# A minibinder for a PAAR domain-containing protein

The target is a PAAR domain-containing protein from Pseudomonadota.

Target sequence: MSYGIAVVGLDAAGGSQLGGGQGWFSVDGQPAVLIGDAVAGHGLPPHSPSPSMVQGSSWLTLDGEPVCRAGHAASCGHGSSGRPWFTLPD

Starting binder: RRYRLRRKKGKKKAPVVIKGLTLLPEGVEKLSDDTLEFILEKASKRSGVSVDKLFDMVEKALQ

Computed backbone of the complex, before any changes:
């Protein structure tokens, strides 16, 4: 299986990916999302006020945190979307 | 210049650690050549190390 890397603004895990964990590695002009990055609030708790990414690709870290890709979960339980033309093996 | 990893031998493998980037063998060996090149180009700009040298580091870590 291959999964698209999650990026700020273009991807969502129930709410838009907000990023903030790093700014140097970008796909489609948007920073890749890391574990710990915030997701925009979307609905009732725990989906609001701001869930965060809690799953990532442990084999690929940026500035010490795993990168997130399609299917990785936010703390609210939503899985992220990802960029289908930039895929990671897991 | 295109970068192609040789087929896996499965003996000694080590993490690749570059400024701001860590790659573990179990993931990096599964990347397409184009995806690996993209990652190394970004790491090159971040670290100041040439893509040729970074690719050599990845090859050595997978041998």
């Amino acid at each position: 299986m291959s999964y698209g890397i999650a990026v700020v603004g273009l991807d969502a895990a129930g709410g838009s990916q907000l990023g903030g964990g790093q700014g140097w590695f970008s796909v489609d002009g948007q920073p890749a999302v890391l574990i710990g990055d915030a997701v925009a609030g979307h609905g009732l708790p725990p989906h609001s006020p701001s869930p965060s990414m809690v799953q990532g690709s442990s084999w690929l870290t940026l500035d010490g945190e795993p990168v997130c890709r399609a299917g990785h979960a936010a703390s609210c339980g939503h899985g992220s979307s990802g960029r289908p033309w930039f895929t990671l093996p897991d | 210049r295109r970068y192609r990893l040789r087929r896996k031998k499965g003996k000694k493998k080590a993490p690749v650690v570059i400024k701001g980037l860590t790659l573990l063998p179990e993931g990096v060996e599964k990347l397409s050549d184009d995806t690996l090149e993209f990652i190394l180009e970004k790491a090159s700009k971040r670290s100041g190390v040439s893509v040729d040298k970074l690719f050599d580091m990845v090859e050595k870590a997978l041998q």

Every structure and binding outcome here is computed, and none has been checked by experiment.

## Around the target's Trp59 and Phe25

Q: In the starting binder, our baseline, Leu24 pairs backbones with target Trp59, Ile39 touches target Phe25, and Arg46 forms a salt bridge with target Asp63. Would we anticipate weaker predicted binding from L24I/I39R/R46K?

A: Yes, much weaker binding is predicted, so the baseline stays. No reliable pose emerges; a charge at hydrophobic position 39 is one possible cause.

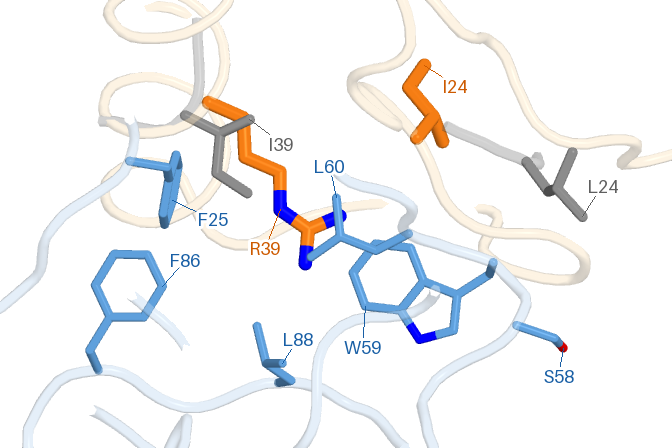
L24I/I39R overlaid on the earlier pose near target Phe25, Trp59 and Phe86, with old side chains gray, new ones orange and target residues blue. Each close-up shows one of several predicted models, with close polar atoms joined by dashes; only those that persist from model to model count as bonds in the text.

Q: Binder Thr35 touches target Phe86, and binder Phe38 lies against target Phe25, Val27 and Phe86. What does T35R/F38H do to predicted binding?

A: It becomes far weaker in the prediction. Both new side chains meet target Trp59 instead, suggesting that the helix has left its hydrophobic seat.

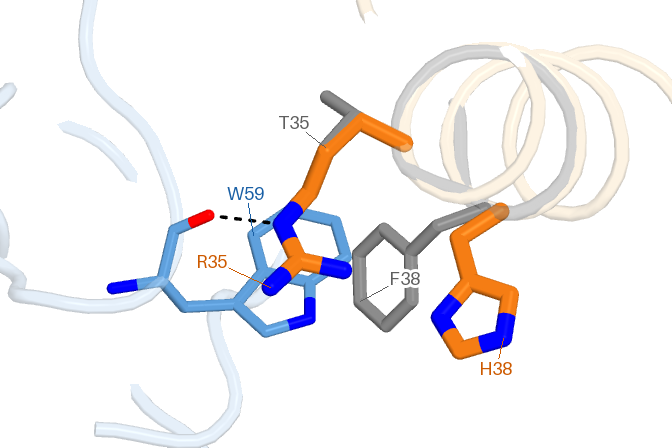
T35R/F38H by target Trp59, with the old binder overlaid on the new pose.

Q: Binder Gly20 and Leu24 make backbone hydrogen bonds to target Asp63 and Trp59. Could you tell me whether G20T/L24M gains or loses predicted affinity?

A: It is predicted to lose a great deal. Both bonds survive, and Thr20 adds another to Asp63, so the contacts don't explain it. Perhaps this loop needs glycine's flexibility.

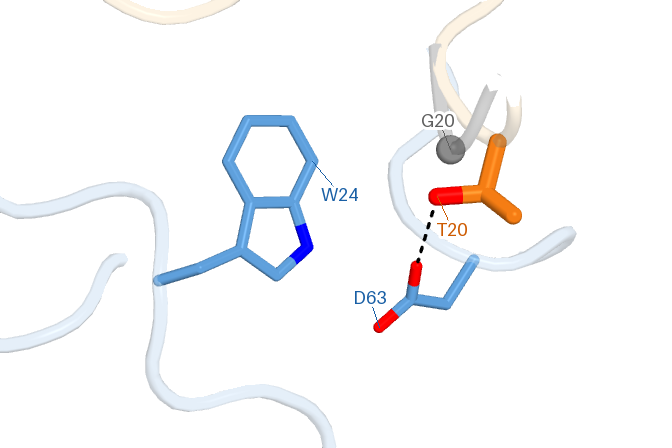
G20T beside target Trp24 and Asp63.

Q: Binder Thr22 hydrogen-bonds to target Thr61, while binder Phe38 and Lys42 share target Phe25. Is T22S/F38M/K42E expected to bind less well?

A: Yes, far less well in the prediction. Ser22 keeps only the backbone pairing, and Met38 reaches only target Phe86. Glu42 bonds to the backbone of target Ser26, which probably cannot repay the lost packing.

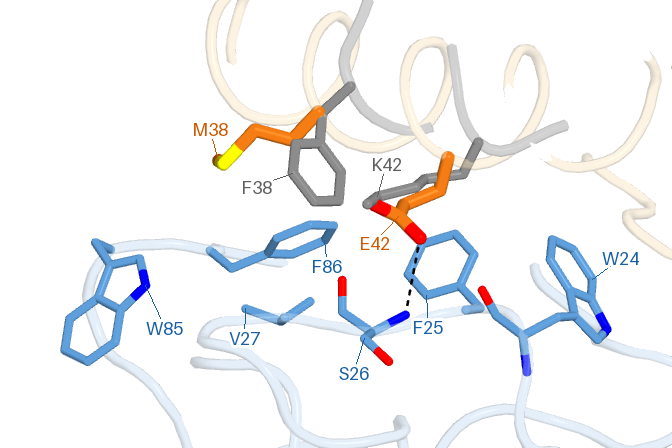
F38M/K42E near target Phe25, Ser26, Val27 and Phe86.

## The first helix and the preceding strand

Q: Binder Gly27 and Val28 graze target Trp59, and binder Lys30 rests on target Pro89. What consequence is predicted for G27W/V28A/K30V?

A: Modelled binding weakens. Trp27 reaches target Trp59, Pro89 and Asp90, Val30 keeps Pro89, and Ala28 makes no lasting contact. A bulky ring may fit poorly where glycine allowed a close approach.

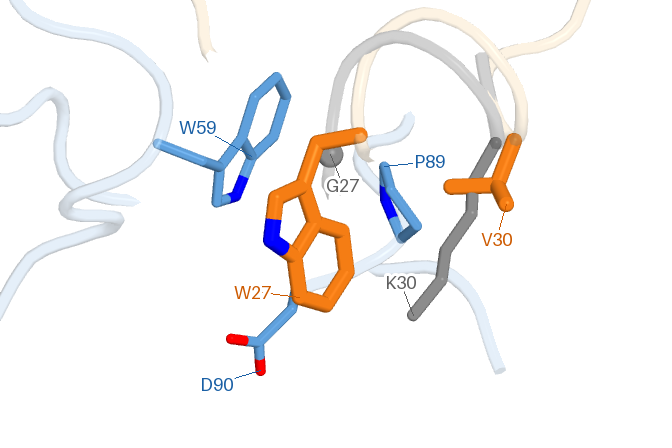
G27W/K30V against target Trp59, Pro89 and Asp90.

Q: Binder Leu24 and Leu31 press on target Trp59, with Gly27 nearby. Does L24F/G27D/L31Q gain or lose predicted affinity?

A: It loses heavily in the prediction. All the new residues touch Trp59, but aspartate and glutamine are costly to take out of water and probably suit an aromatic face poorly.

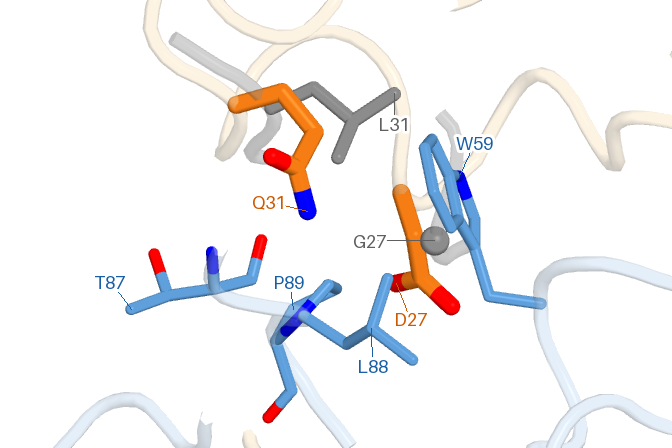
G27D/L31Q near target Trp59 and Pro89.

Q: Binder Leu21 brushes target Trp24 and Leu62, binder Leu24 meets target Trp59, and binder Phe38 covers target Phe25, Val27 and Phe86. Would we anticipate weaker predicted binding from L21V/L24N/F38E?

A: Yes, weaker binding is predicted. Val21 settles against Trp24 and Leu62, and Asn24 bonds to the backbone of target Ser58. Glu38, however, retains only Phe86, and its charge may be unwelcome there.

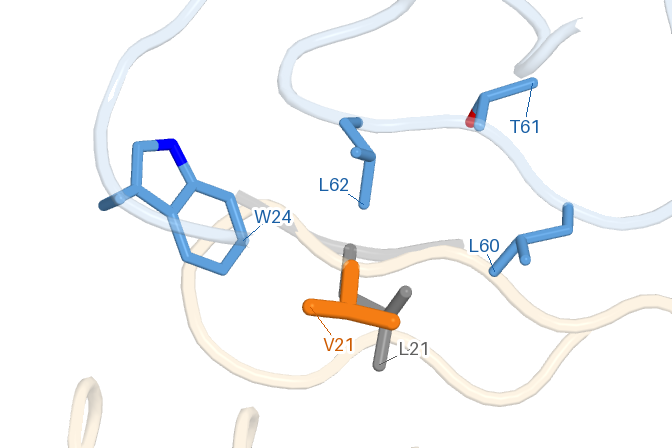
L21V among target Trp24, Leu60, Thr61 and Leu62.

## Binder position 38 and its neighbours

Q: Binder Val16 has no lasting target contact, while Phe38 sits in the hydrophobic patch around target Phe25. How does V16I/F38Y affect predicted binding?

A: Predicted binding strengthens, and this mutant becomes the baseline. Tyr38 keeps target Phe25 and Phe86, gives up Val27, and hydrogen-bonds to the backbone of Ser26. A ring with a polar tip plausibly suits this spot, though Ile16, still clear of the target, could also contribute.

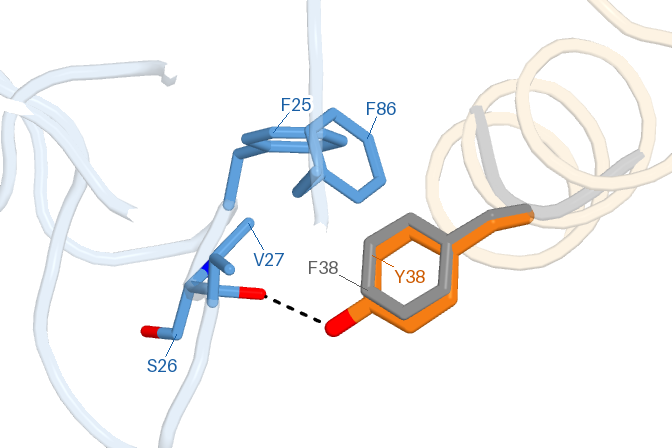
F38Y with target Phe25, Ser26, Val27 and Phe86.

Q: Binder Thr35, Tyr38 and Lys42 together cover target Phe86 and Phe25. Is T35E/Y38H/K42L predicted to gain or lose affinity?

A: It is predicted to lose a lot. Glu35 moves to target Leu60, His38 to Trp59 and Leu42 to Phe86, while binder Leu31 lets go of target Pro89. The helix appears to have slid out of place.

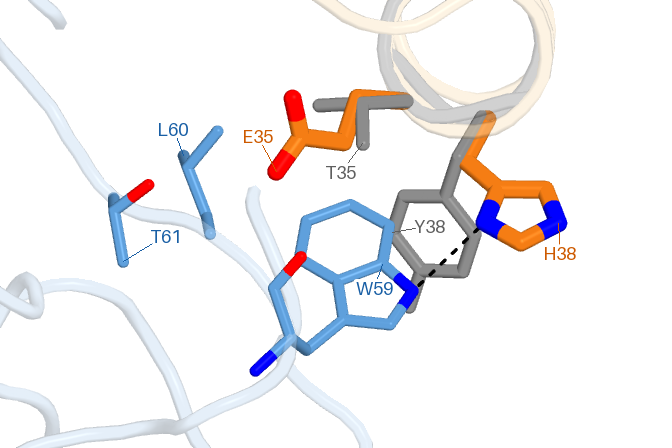
T35E/Y38H near target Trp59, Leu60 and Thr61, with the old binder overlaid on the new pose.

Q: Binder Arg1 makes no lasting contact, while Thr35 and Tyr38 both touch target Phe86. Should R1S/T35E/Y38H be expected to bind less well?

A: Yes, weaker binding is predicted. The binder docks differently, with Glu35 bonded to target Thr61 and His38 to target Trp59. These bonds apparently cannot replace the original aromatic packing.

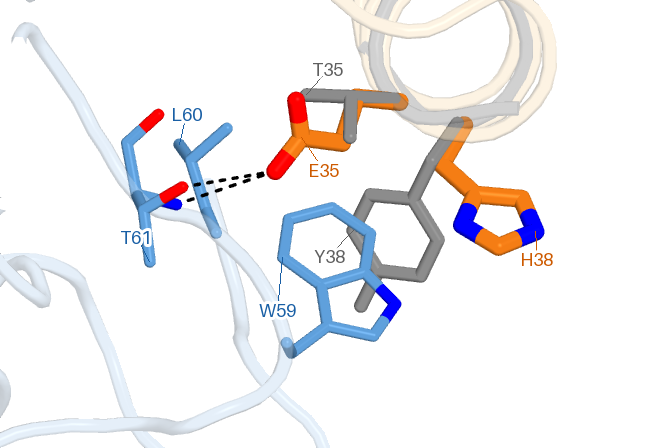
T35E/Y38H beside target Trp59, Leu60 and Thr61, with the old binder overlaid on the new pose.

## The flanks of the paired strand

Q: Binder Glu26 and Gly27 only skim target Trp59. What does E26W/G27Y do to predicted binding?

A: Computed binding becomes much weaker. Trp26 finds no stable partner, while Tyr27 meets target Trp59 and Asp90. Every replacement of Gly27 has come in a losing mutant, hinting that space is tight.

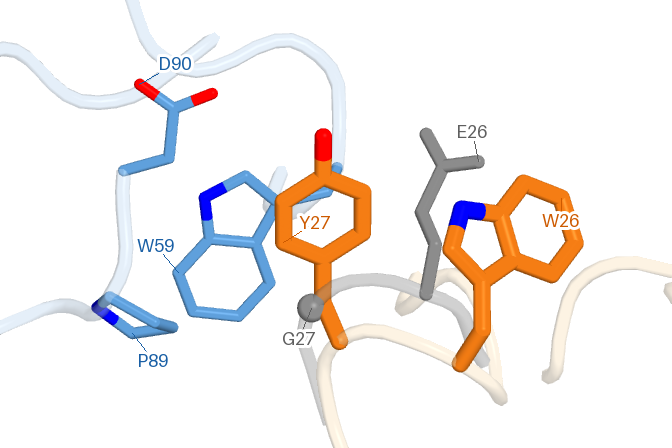
E26W/G27Y near target Trp59, Pro89 and Asp90.

Q: Binder Gly20 bonds to target Asp63, binder Leu21 grazes target Leu60, and binder Leu31 spans target Trp59 and Pro89. Can you tell me whether G20A/L21M/L31Y gains or loses predicted affinity?

A: Predicted affinity falls greatly, and no dependable pose is found. Strain at position 20 or crowding at 31 could be responsible.

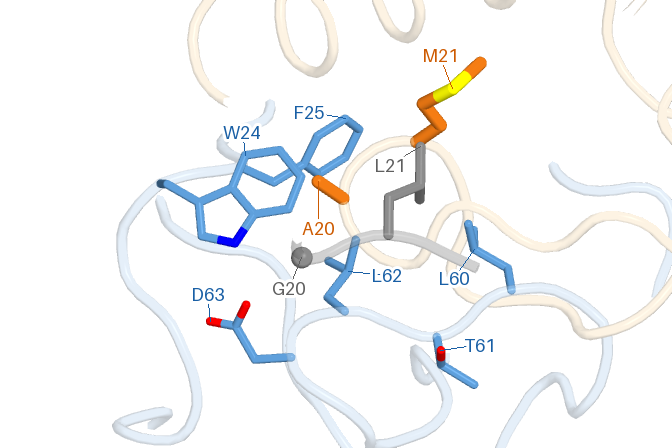
G20A/L21M overlaid on the earlier pose near target Trp24, Leu60, Leu62 and Asp63.

## Along the second helix

Q: Binder Tyr38 and Lys42 both touch target Phe25, and the binder's own Leu62 has no lasting contact. Would we anticipate weaker predicted binding from Y38H/K42L/L62M?

A: No, better binding is predicted, and this becomes the baseline. His38 lies against target Trp85 and Phe86, Leu42 covers Phe25, and binder Thr35 gains a bond to the backbone of target Thr87. Leucine plausibly suits Phe25 better than lysine does. Histidine strayed to Trp59 in earlier mutants, so its value seems to depend on context.

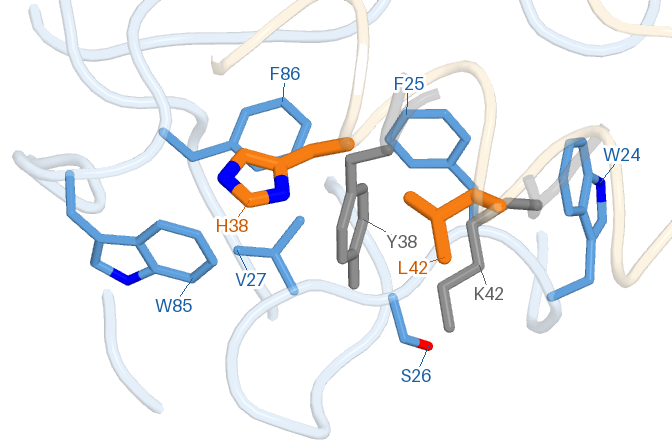
Y38H/K42L among target Phe25, Trp85 and Phe86.

Q: Binder Ala14 and Ile16 stay clear of the target, while Thr35 touches target Phe86 and bonds to Thr87. What follows for predicted binding from A14E/I16V/T35E?

A: Modelled binding strengthens, and we carry this mutant forward. Glu35 bonds to target Thr87 and lies along Leu88, while binder Leu42 adds target Phe86. The longer side chain may help, yet Glu35, His38 and Leu42 fared badly together earlier. That mutant differs only at non-contacting positions 14, 16 and 62, so contacts alone cannot explain the reversal.

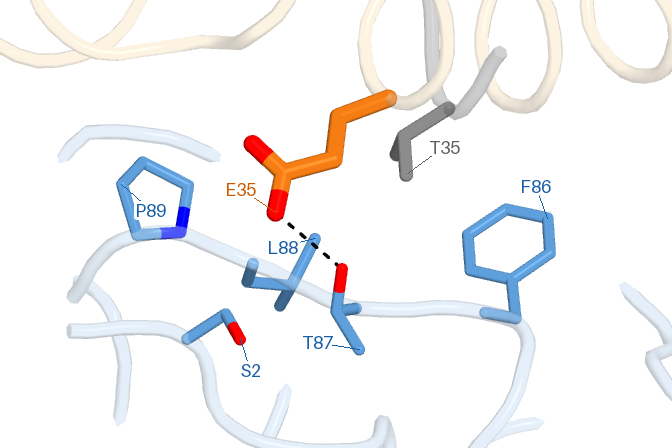
T35E near target Phe86, Thr87 and Leu88.

Q: Binder Gly20 pairs with target Asp63, and binder Leu42 spans target Phe25 and Phe86. Does G20V/L42H gain or lose predicted affinity?

A: It is predicted to lose heavily, with no trustworthy pose. Branched valine may strain the loop, and histidine may be too polar between these phenylalanines.

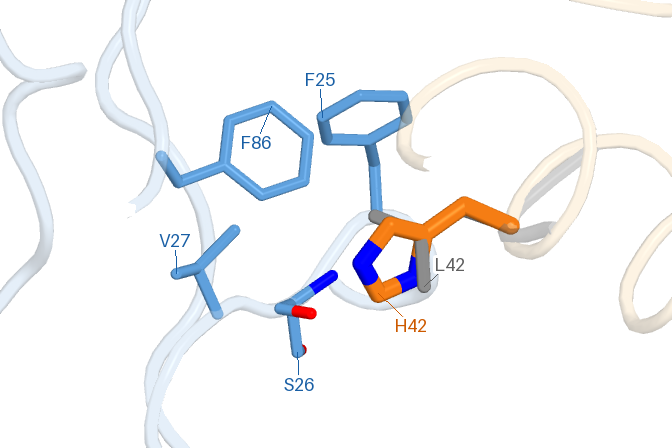
L42H overlaid on the earlier pose near target Phe25 and Phe86.

Q: Binder Glu35 holds target Thr87 and Leu88, while binder Arg46 now just rests on target Trp24. Is E35G/R46Y expected to bind less well?

A: Yes, much weaker binding is predicted. The pose shifts, Tyr46 moves to target Phe86 and Thr87, and binder Lys30 leaves target Pro89. Glycine probably removes an anchor and may loosen the helix.

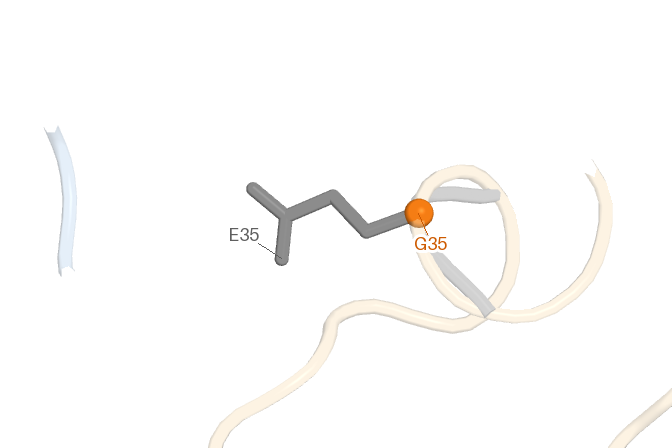
E35G, with the old binder overlaid on the new pose.

Q: Binder Glu26, Leu42 and Arg46 touch target Trp59, Phe25 and Trp24, respectively. What consequence is predicted for E26R/L42E/R46K?

A: Computed binding weakens sharply, and no pose can be trusted. A carboxylate between target Phe25 and Phe86 is a likely liability, though the other mutations may share the blame.

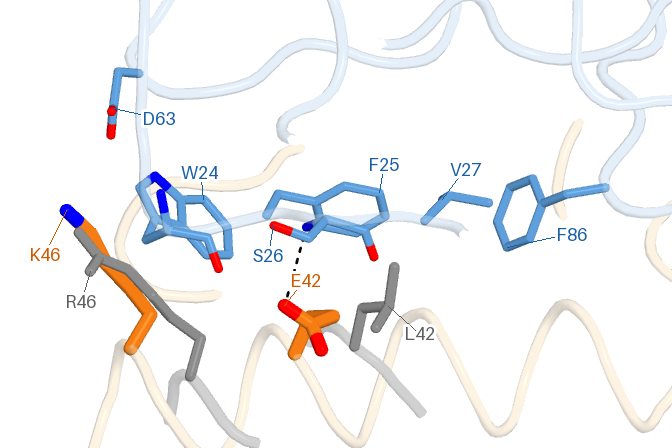
L42E/R46K near target Trp24, Phe25, Asp63 and Phe86.

## What the target wants

The best design carries A14E/T35E/F38H/K42L/L62M and is predicted to bind far better than the start, with a confidently modelled interface.

Final binder: RRYRLRRKKGKKKEPVVIKGLTLLPEGVEKLSDDELEHILELASKRSGVSVDKLFDMVEKAMQ

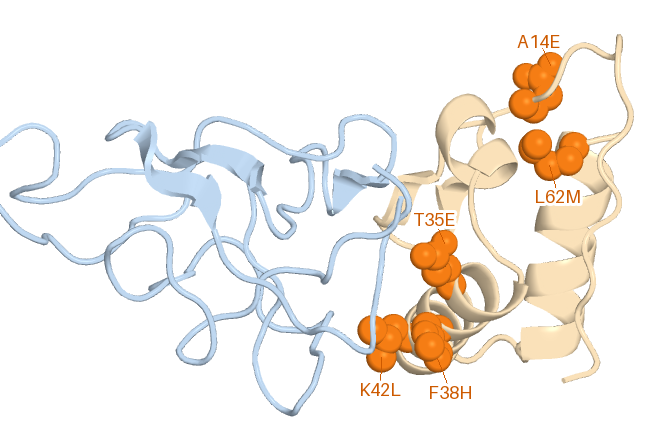
The final complex, with the target pale blue, the binder pale orange and side chains that differ from the start as orange spheres.

The predictions favor a binder strand whose Gly20, Thr22 and Leu24 pair backbones with target Asp63, Thr61 and Trp59. They favor leucines at binder positions 21, 23, 24 and 31, covering target Trp24, Leu60, Leu62, Trp59 and Pro89, and Lys30 to form a salt bridge with target Asp90.

Along the second helix, they favor a ring at 38 and aliphatic side chains at 39 and 42, over target Phe25, Trp85 and Phe86. Arg46 lies against target Trp24, and Glu35, in the right context, bonds to target Thr87.

Since mutations always came in groups, the cautions are inferences. The predictions favor keeping both Gly20 and Gly27, and avoiding acids at 38 or 42, a charge at 39, and new hydrogen bonds bought at the cost of hydrophobic packing.